Scientist: The target is a nucleotidyltransferase from a Chloroflexota bacterium, possibly just one domain of it: MTRLHTDHPLVQVETDLDGVPTLLRLNGVTHGEVGICNRWLVDDDWWREPVARHYYKLVTRDGLLCTVYLDEIRGTWHLERIFD

The starting binder is a nanobody, numbered sequentially along its chain: QVQLVESGGGLVQAGGSLRLSCAASGSTSGINATGWYRQAPGKQRELVAVIHSFGIERYADSVEGRSTISSDNAKNTVYLQLSSLKPEDTAVYYCNAGKILDFETGEFEDYWGQGTQVTVSS

The predicted pose of the binder on its target:
Amino acid sequence: MTRLHTDHPLVQVETDLDGVPTLLRLNGVTHGEVGICNRWLVDDDWWREPVARHYYKLVTRDGLLCTVYLDEIRGTWHLERIFD
Amino acid sequence: QVQLVESGGGLVQAGGSLRLSCAASGSTSGINATGWYRQAPGKQRELVAVIHSFGIERYADSVEGRSTISSDNAKNTVYLQLSSLKPEDTAVYYCNAGKILDFETGEFEDYWGQGTQVTVSS
């Protein structure tokens, strides 16, 4: 039994049909209408070194600024950081 | 508590096609992603394709454009369709399913099938 990334806790993210985040649930709070500030992919040779992550820097309507990523191998969303 | 059974492997001529199946049984609710891996003799195991529970798909460069991963949720089965097969596609193909056991703690478990042999002759 494995525990995923203790520094990057799981987070619930809903997406549109293209996989782009549209809604974030964090600490019991639903943050709709997210804006995408930036996105980037980390996936060099992911089929051998199994790290493939699609990062999104998000801003929510209520002012939360954070980075989340999709672990594209496990299909899990993680909170990387919250910005002041 | 998830069992995975692969099928559909076999001998095929170069340029041919195969459909691999991965049937899941047991406690299958909560599977986040199902993937296909392959390992040729003397080589490292590599991921071929993965499909998320939300339908997002990723493919290794070596099979992109020649493979399709898909799911039939009613049958708890994930398929890998391989086409334009090459001798270098010869390998044992393994199914993997990953499942979140506890969202708050991040506990996660992987399940593996026994593998199915694909042999591509020239």

Colleague: All the structures and binding outcomes here are predictions from modeled complexes, not measurements.

Scientist: In the binder's CDR3, F103 rests on target L10, V11 and Q12, while F108 pairs backbones with target T2 and lies against L4 and R74. Would F103Y+F108Y outcompete the starting design?

Colleague: Plausibly not; they look evenly matched. Y103 loses target V11, and Y108 adds T76. Both rings keep most of their packing, so the hydroxyls seem to offer little. The starting design remains the parent sequence, the best so far, on which edits are made.

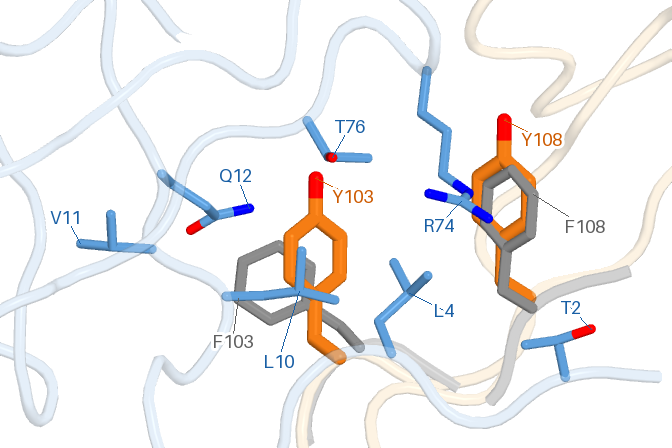
F103Y+F108Y near target L10, Q12, L4 and R74, with old side chains gray, new ones orange and target residues blue. Here and below, any dashes link polar atoms that lie close in one sampled model; the text follows the consensus of the predictions, so the two can differ.

Scientist: In CDR2, R58 forms salt bridges with target D43 and E72, and Y59 has no steady contact. Would R58N+Y59T change binding?

Colleague: Yes, it is predicted to bind more weakly, with no reliable pose. Losing a positive charge beside those acids is a plausible cause, though Y59T could contribute.

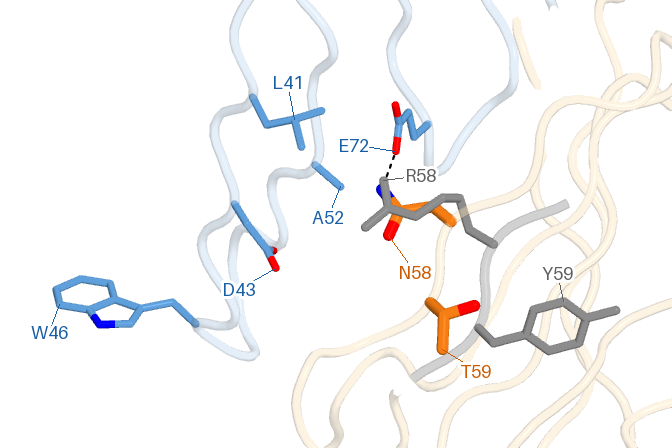
R58N+Y59T near target D43, W46 and E72.

Scientist: In CDR3, T105 makes a backbone hydrogen bond to target R3, and E109 grazes M1. True or false: T105V+E109D binds about as well as the parent sequence?

Colleague: False; it is predicted to bind worse, and its placement is uncertain. Valine can make the same backbone bond, so the old contacts don't explain the loss.

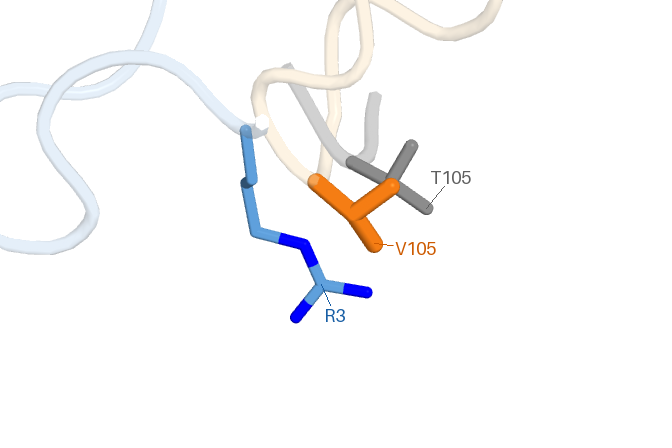
T105V near target R3, overlaid on the parent sequence's pose.

Scientist: How does T105N+F108M alter the interaction? Binder T105 bonds to target R3, and F108 contacts T2, L4 and R74.

Colleague: The predicted interaction is enhanced, and this becomes the parent sequence. CDR3 slides along the target's N-terminal strand: M108 now pairs backbones with target L4, G106 with T6, and D110 with T2. M108 also nestles against target T6, R74 and T76, while N105 only brushes H5. Binder L101 moves from target M1 to R3, and E107 leaves M1. The longer backbone pairing probably helps, but neither edit can take the credit alone.

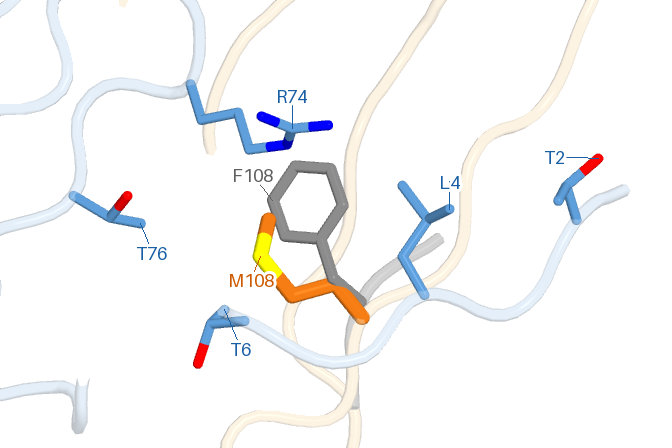
F108M among target T2, L4, T6, R74 and T76.

Scientist: Y111, at the end of CDR3, lies against target M1. How would you rate Y111G?

Colleague: Very harmful, most likely; no dependable pose emerges. Glycine removes the ring covering that methionine and may also loosen the base of the loop.

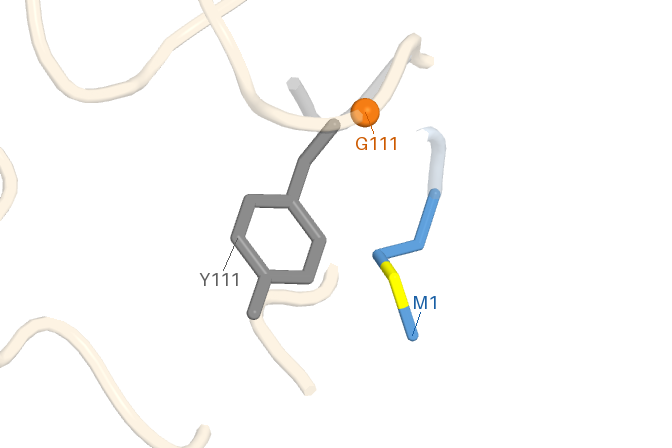
Y111G near target M1, overlaid on the parent sequence's pose.

Scientist: Binder G106 pairs with the backbone of target T6, and Y111 covers M1. Is G106A+Y111N tighter, looser or the same?

Colleague: Much looser in the prediction, with no settled placement. The ring at 111 is gone again, which might suffice. Position 106 may also need glycine's flexibility, but this pair can't establish that.

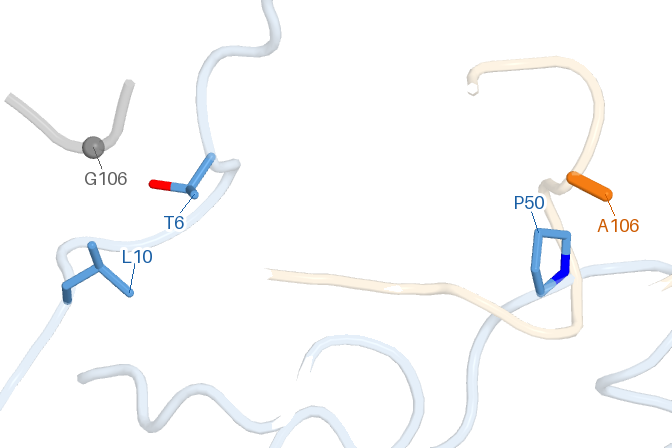
G106A near target T6 and L10, overlaid on the parent sequence's pose.

Scientist: A33 in CDR1 touches target R74. Would A33W outcompete the parent sequence?

Colleague: Plausibly not; the prediction is about a tie. W33 keeps target R74 and reaches L4, and framework E46 meets target W47. There seems to be room for bulk but no reward for it, so alanine stays.

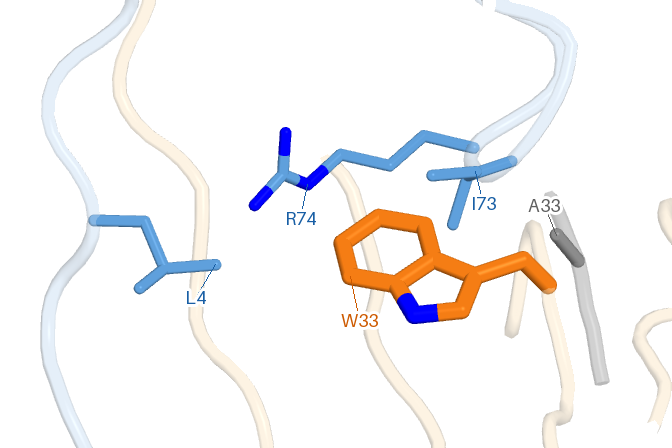
A33W near target L4, I73 and R74.

Scientist: Next door, binder N32 hydrogen-bonds to the backbone of target R74 and G75. Would N32S make any difference?

Colleague: Yes, it is expected to bind more strongly, and it joins the parent sequence. S32 keeps only the bond to target R74, while binder H52 and F54 gain packing on target L70. A smaller polar side chain may let neighboring CDR2 settle closer.

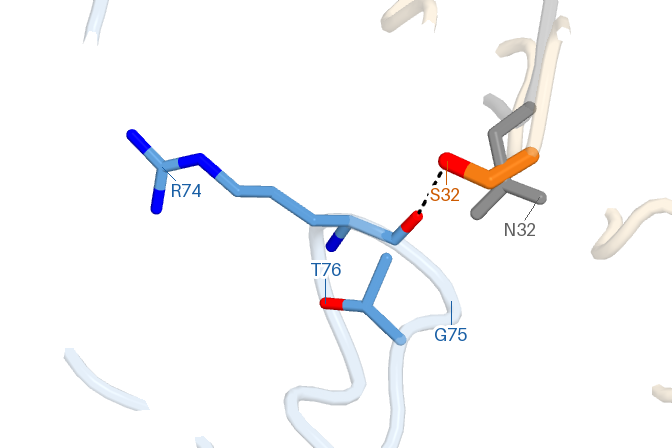
N32S beside target R74, G75 and T76.

Scientist: Binder R58 now lies along target E72 and forms a salt bridge with it, and L101 leans on R3. My claim is that R58Q+L101G leaves binding about equal. True or false?

Colleague: False; predicted binding is far worse, without a trustworthy pose. Glutamine has no charge and glycine no side chain for packing, so either loss could matter.

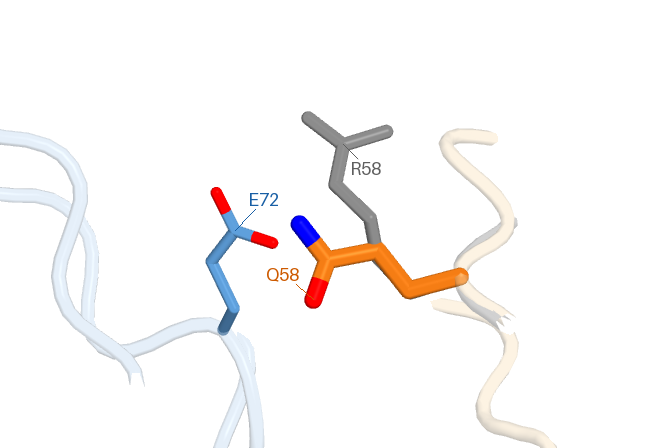
R58Q near target E72, overlaid on the parent sequence's pose.

Scientist: Binder E109 touches target M1 and R3, and D110 pairs backbones with T2. What does E109Q+D110I do to the interaction?

Colleague: It is greatly diminished in the model, which cannot place the binder with confidence. Both acids vanish near target R3 and R74, so lost charge complementarity is a reasonable guess.

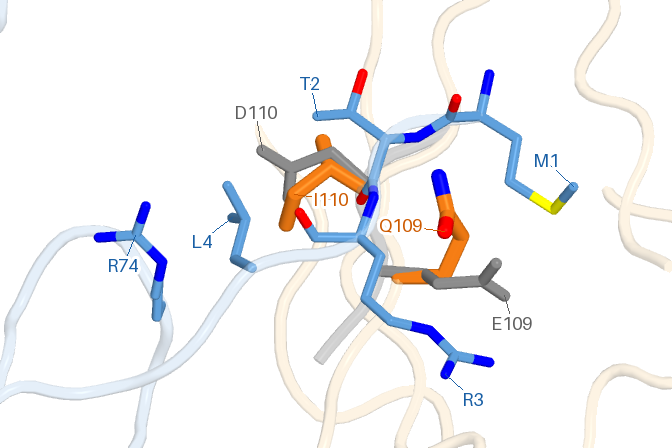
E109Q+D110I near target M1, T2, R3 and R74, overlaid on the parent sequence's pose.

Scientist: In CDR2, H52 sits against target L70, E72 and G75 and hydrogen-bonds to the E72 backbone. Binder D110 pairs with target T2. Rate H52V+D110N.

Colleague: Most likely very harmful, and the pose is unresolved. Valine's side chain cannot hydrogen-bond, and asparagine keeps roughly aspartate's shape without its charge. Either might be responsible.

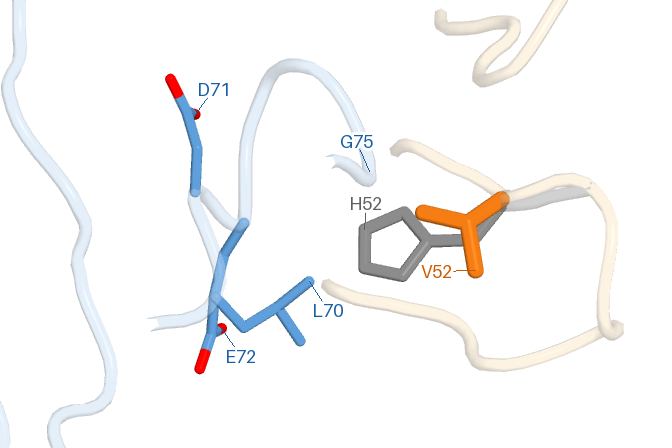
H52V near target L70, E72 and G75, overlaid on the parent sequence's pose.

Scientist: Binder S32 bonds to the backbone of target R74. What is the verdict on S32H?

Colleague: Far looser, as predicted, with no convincing pose. Serine outdoes asparagine here and histidine falls well behind both, which suggests a tight space against the target's backbone.

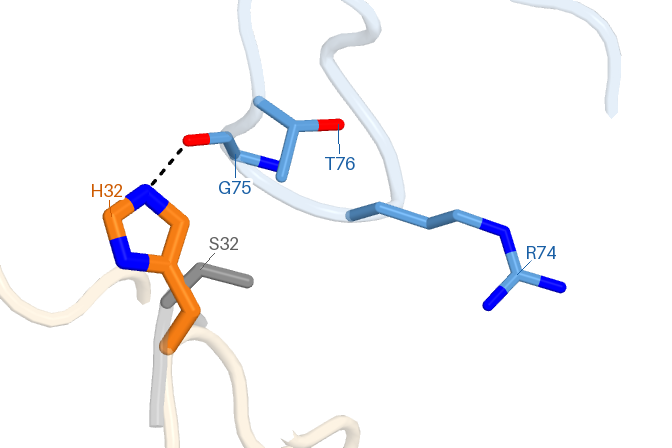
S32H beside target R74, G75 and T76.

Scientist: Binder R58 has its salt bridge to target E72, and F103 covers L10, V11 and Q12. Would R58W+F103I beat the parent sequence?

Colleague: No, plausibly it would lose. W58 packs against target A52, E72 and I73, and framework L47 gains target P50 and I73, but the salt bridge is gone. I103 also loses target V11. The added packing apparently cannot make up for those losses.

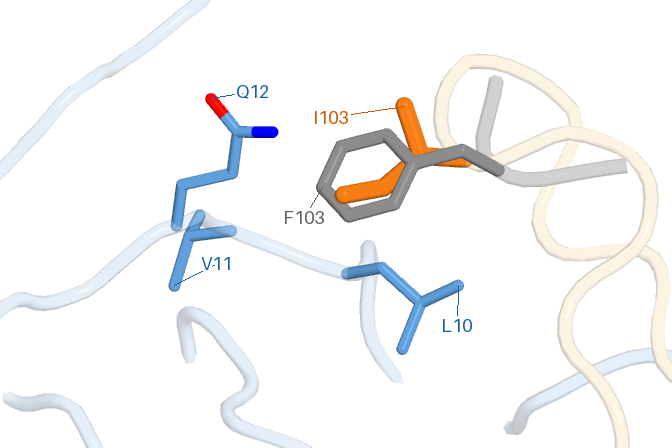
F103I near target L10, V11 and Q12.

Scientist: Binder L101 rests on target R3, and N105 has a backbone hydrogen bond to H5. Would L101W+N105I bind any differently?

Colleague: Yes, far more weakly by prediction, and no clear pose forms. Tryptophan may crowd the strand, or branched, nonpolar isoleucine may disfavor the loop's shape. Valine at 105 also appears in a losing pair, but neither case isolates that position.

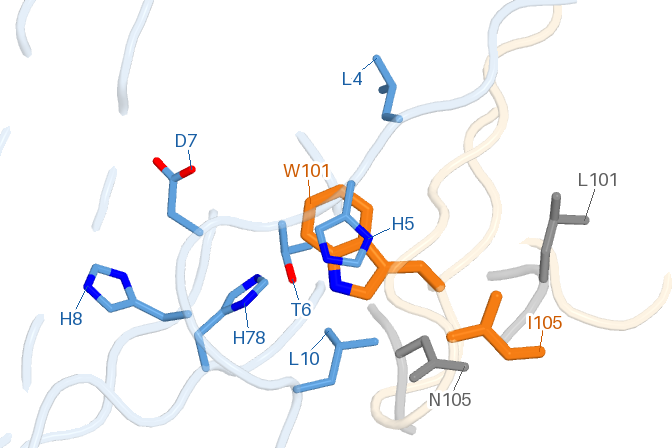
L101W+N105I near target L4, H5 and T6, overlaid on the parent sequence's pose.

Scientist: Binder G106 pairs with target T6, and E109 contacts M1 and R3. True or false: G106D+E109L and the parent sequence bind about equally?

Colleague: False; the variant is modeled as much worse, with an uncertain pose. Aspartate may strain the loop where glycine fits, and leucine removes an acid beside target R3. The two effects can't be separated.

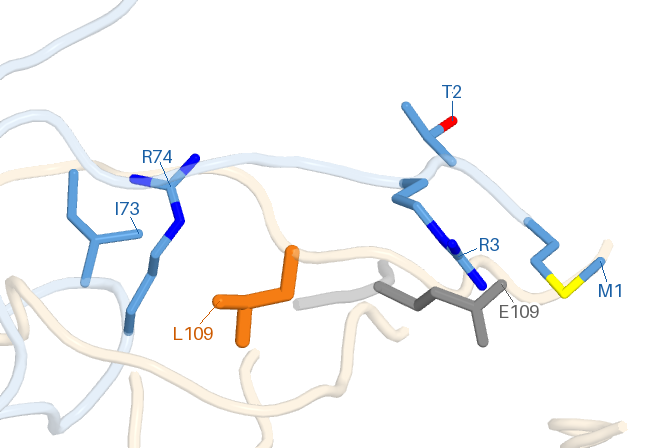
E109L near target M1 and R3, overlaid on the parent sequence's pose.

Scientist: Binder D110 pairs backbones with target T2. How does D110R alone alter the interaction?

Colleague: The predicted interaction is sharply diminished, and no reliable pose remains. Arginine could make the same backbone bond, so this points to the side chain. A bulky positive group probably suits the neighborhood of target R74 poorly.

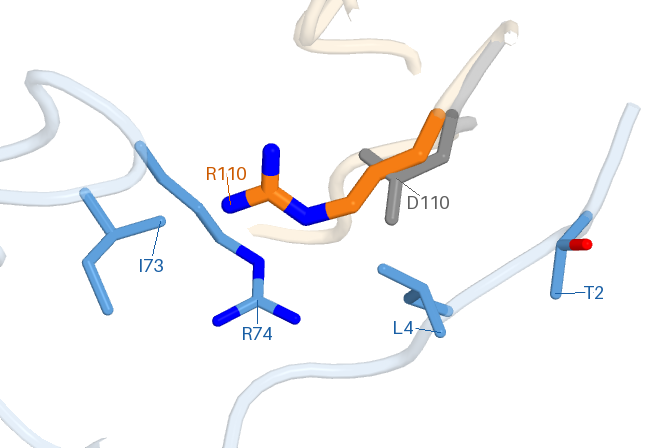
D110R near target T2, L4 and R74, overlaid on the parent sequence's pose.

Scientist: Binder H52 contacts target L70, E72 and G75, and D110 holds T2. How does H52N+D110E rate?

Colleague: Strongly beneficial, most likely, and it becomes the parent sequence. N52 gives up target L70 but keeps G75 and the hydrogen bond to the E72 backbone. E110 keeps target T2 and adds packing on L4. Binder F54 gains target W77, and binder L47 gains W46 and P50. Unlike the earlier edits at these positions, these preserve both a hydrogen-bonding side chain at 52 and an acid at 110. That may be why they succeed, though their separate shares are unknown.

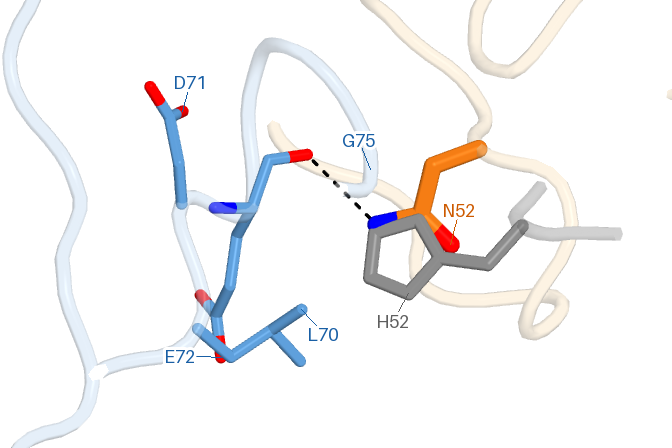
H52N near target L70, E72 and G75.

Scientist: In CDR2, F54 packs against target L70, G75 and W77. Binder M108 pairs with target L4 and touches T6, R74 and T76. Is F54Y+M108E tighter, looser or the same?

Colleague: Looser, the prediction says. Y54 hydrogen-bonds to target W77 but loses G75. E108 gains a salt bridge to target R74 and a hydrogen bond to H5, but its backbone pairing shifts to R3 and methionine's packing disappears. Contacts with target W46 and binder L101's hold on R3 are lost too, and binder D61 approaches the like-charged target D45. The new polar bonds seem not to repay that disruption.

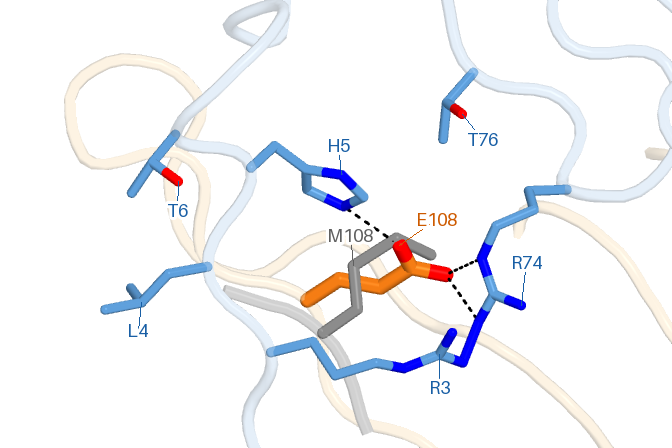
M108E among target R3, L4, H5 and R74.

Scientist: G98 in CDR3 has no steady contact, while M108 touches target L4, T6, R74 and T76. Would G98L+M108E outcompete the parent sequence?

Colleague: No, plausibly it would lose. L98 reaches target R74. E108 keeps target L4 and T6 and forms a salt bridge with R74, but loses T76. Binder L47 and R58 again let go of target W46. Both variants with E108 fall behind, hinting that methionine's packing is worth more than that salt bridge, although M108E never appears alone.

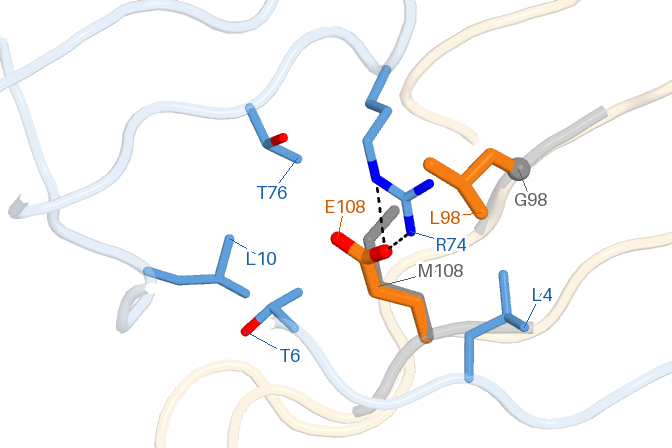
G98L+M108E near target L4, T6, R74 and T76.

Scientist: Which design is best overall?

Colleague: The one carrying N32S+H52N+T105N+F108M+D110E. It is predicted to bind far better than the start, with moderate confidence in the modeled interface.

Its sequence is: QVQLVESGGGLVQAGGSLRLSCAASGSTSGISATGWYRQAPGKQRELVAVINSFGIERYADSVEGRSTISSDNAKNTVYLQLSSLKPEDTAVYYCNAGKILDFENGEMEEYWGQGTQVTVSS

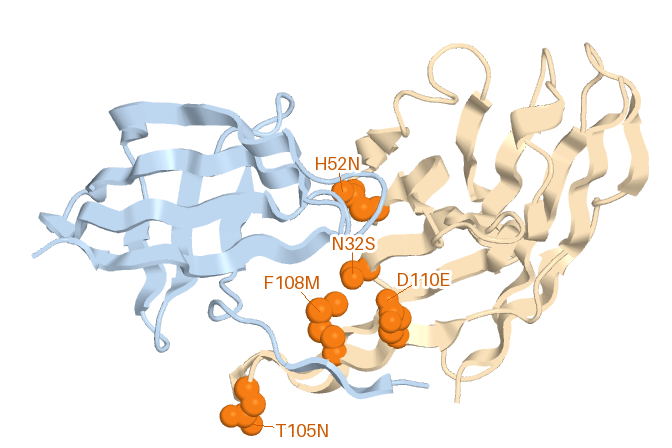
The final complex, with the target pale blue, the binder pale orange and side chains that differ from the start as orange spheres.

Scientist: What does this target want from a binder?

Colleague: The predictions favor a CDR3 running alongside the target's N-terminal strand, with binder G106, M108 and E110 pairing with the backbones of target T6, L4 and T2. They favor flexible, nonpolar methionine at 108 and an acid at 110, while binder E107 and E109 form salt bridges with target R3. Binder Y111 covers target M1, L101 leans on R3, and F103 lies on L10 through Q12.

Around target L70 through W77, they favor compact hydrogen-bonding side chains, binder S32 and N52, with binder F54 supplying aromatic packing. Binder R58 provides the positive charge for target D43 and E72.

The clearest things to avoid are histidine at 32, arginine at 110 and glycine at 111. On the weaker evidence of paired edits, the predictions also disfavor replacing R58, G106 or E109, putting a branched nonpolar residue at 105, or trading M108's packing for a charge.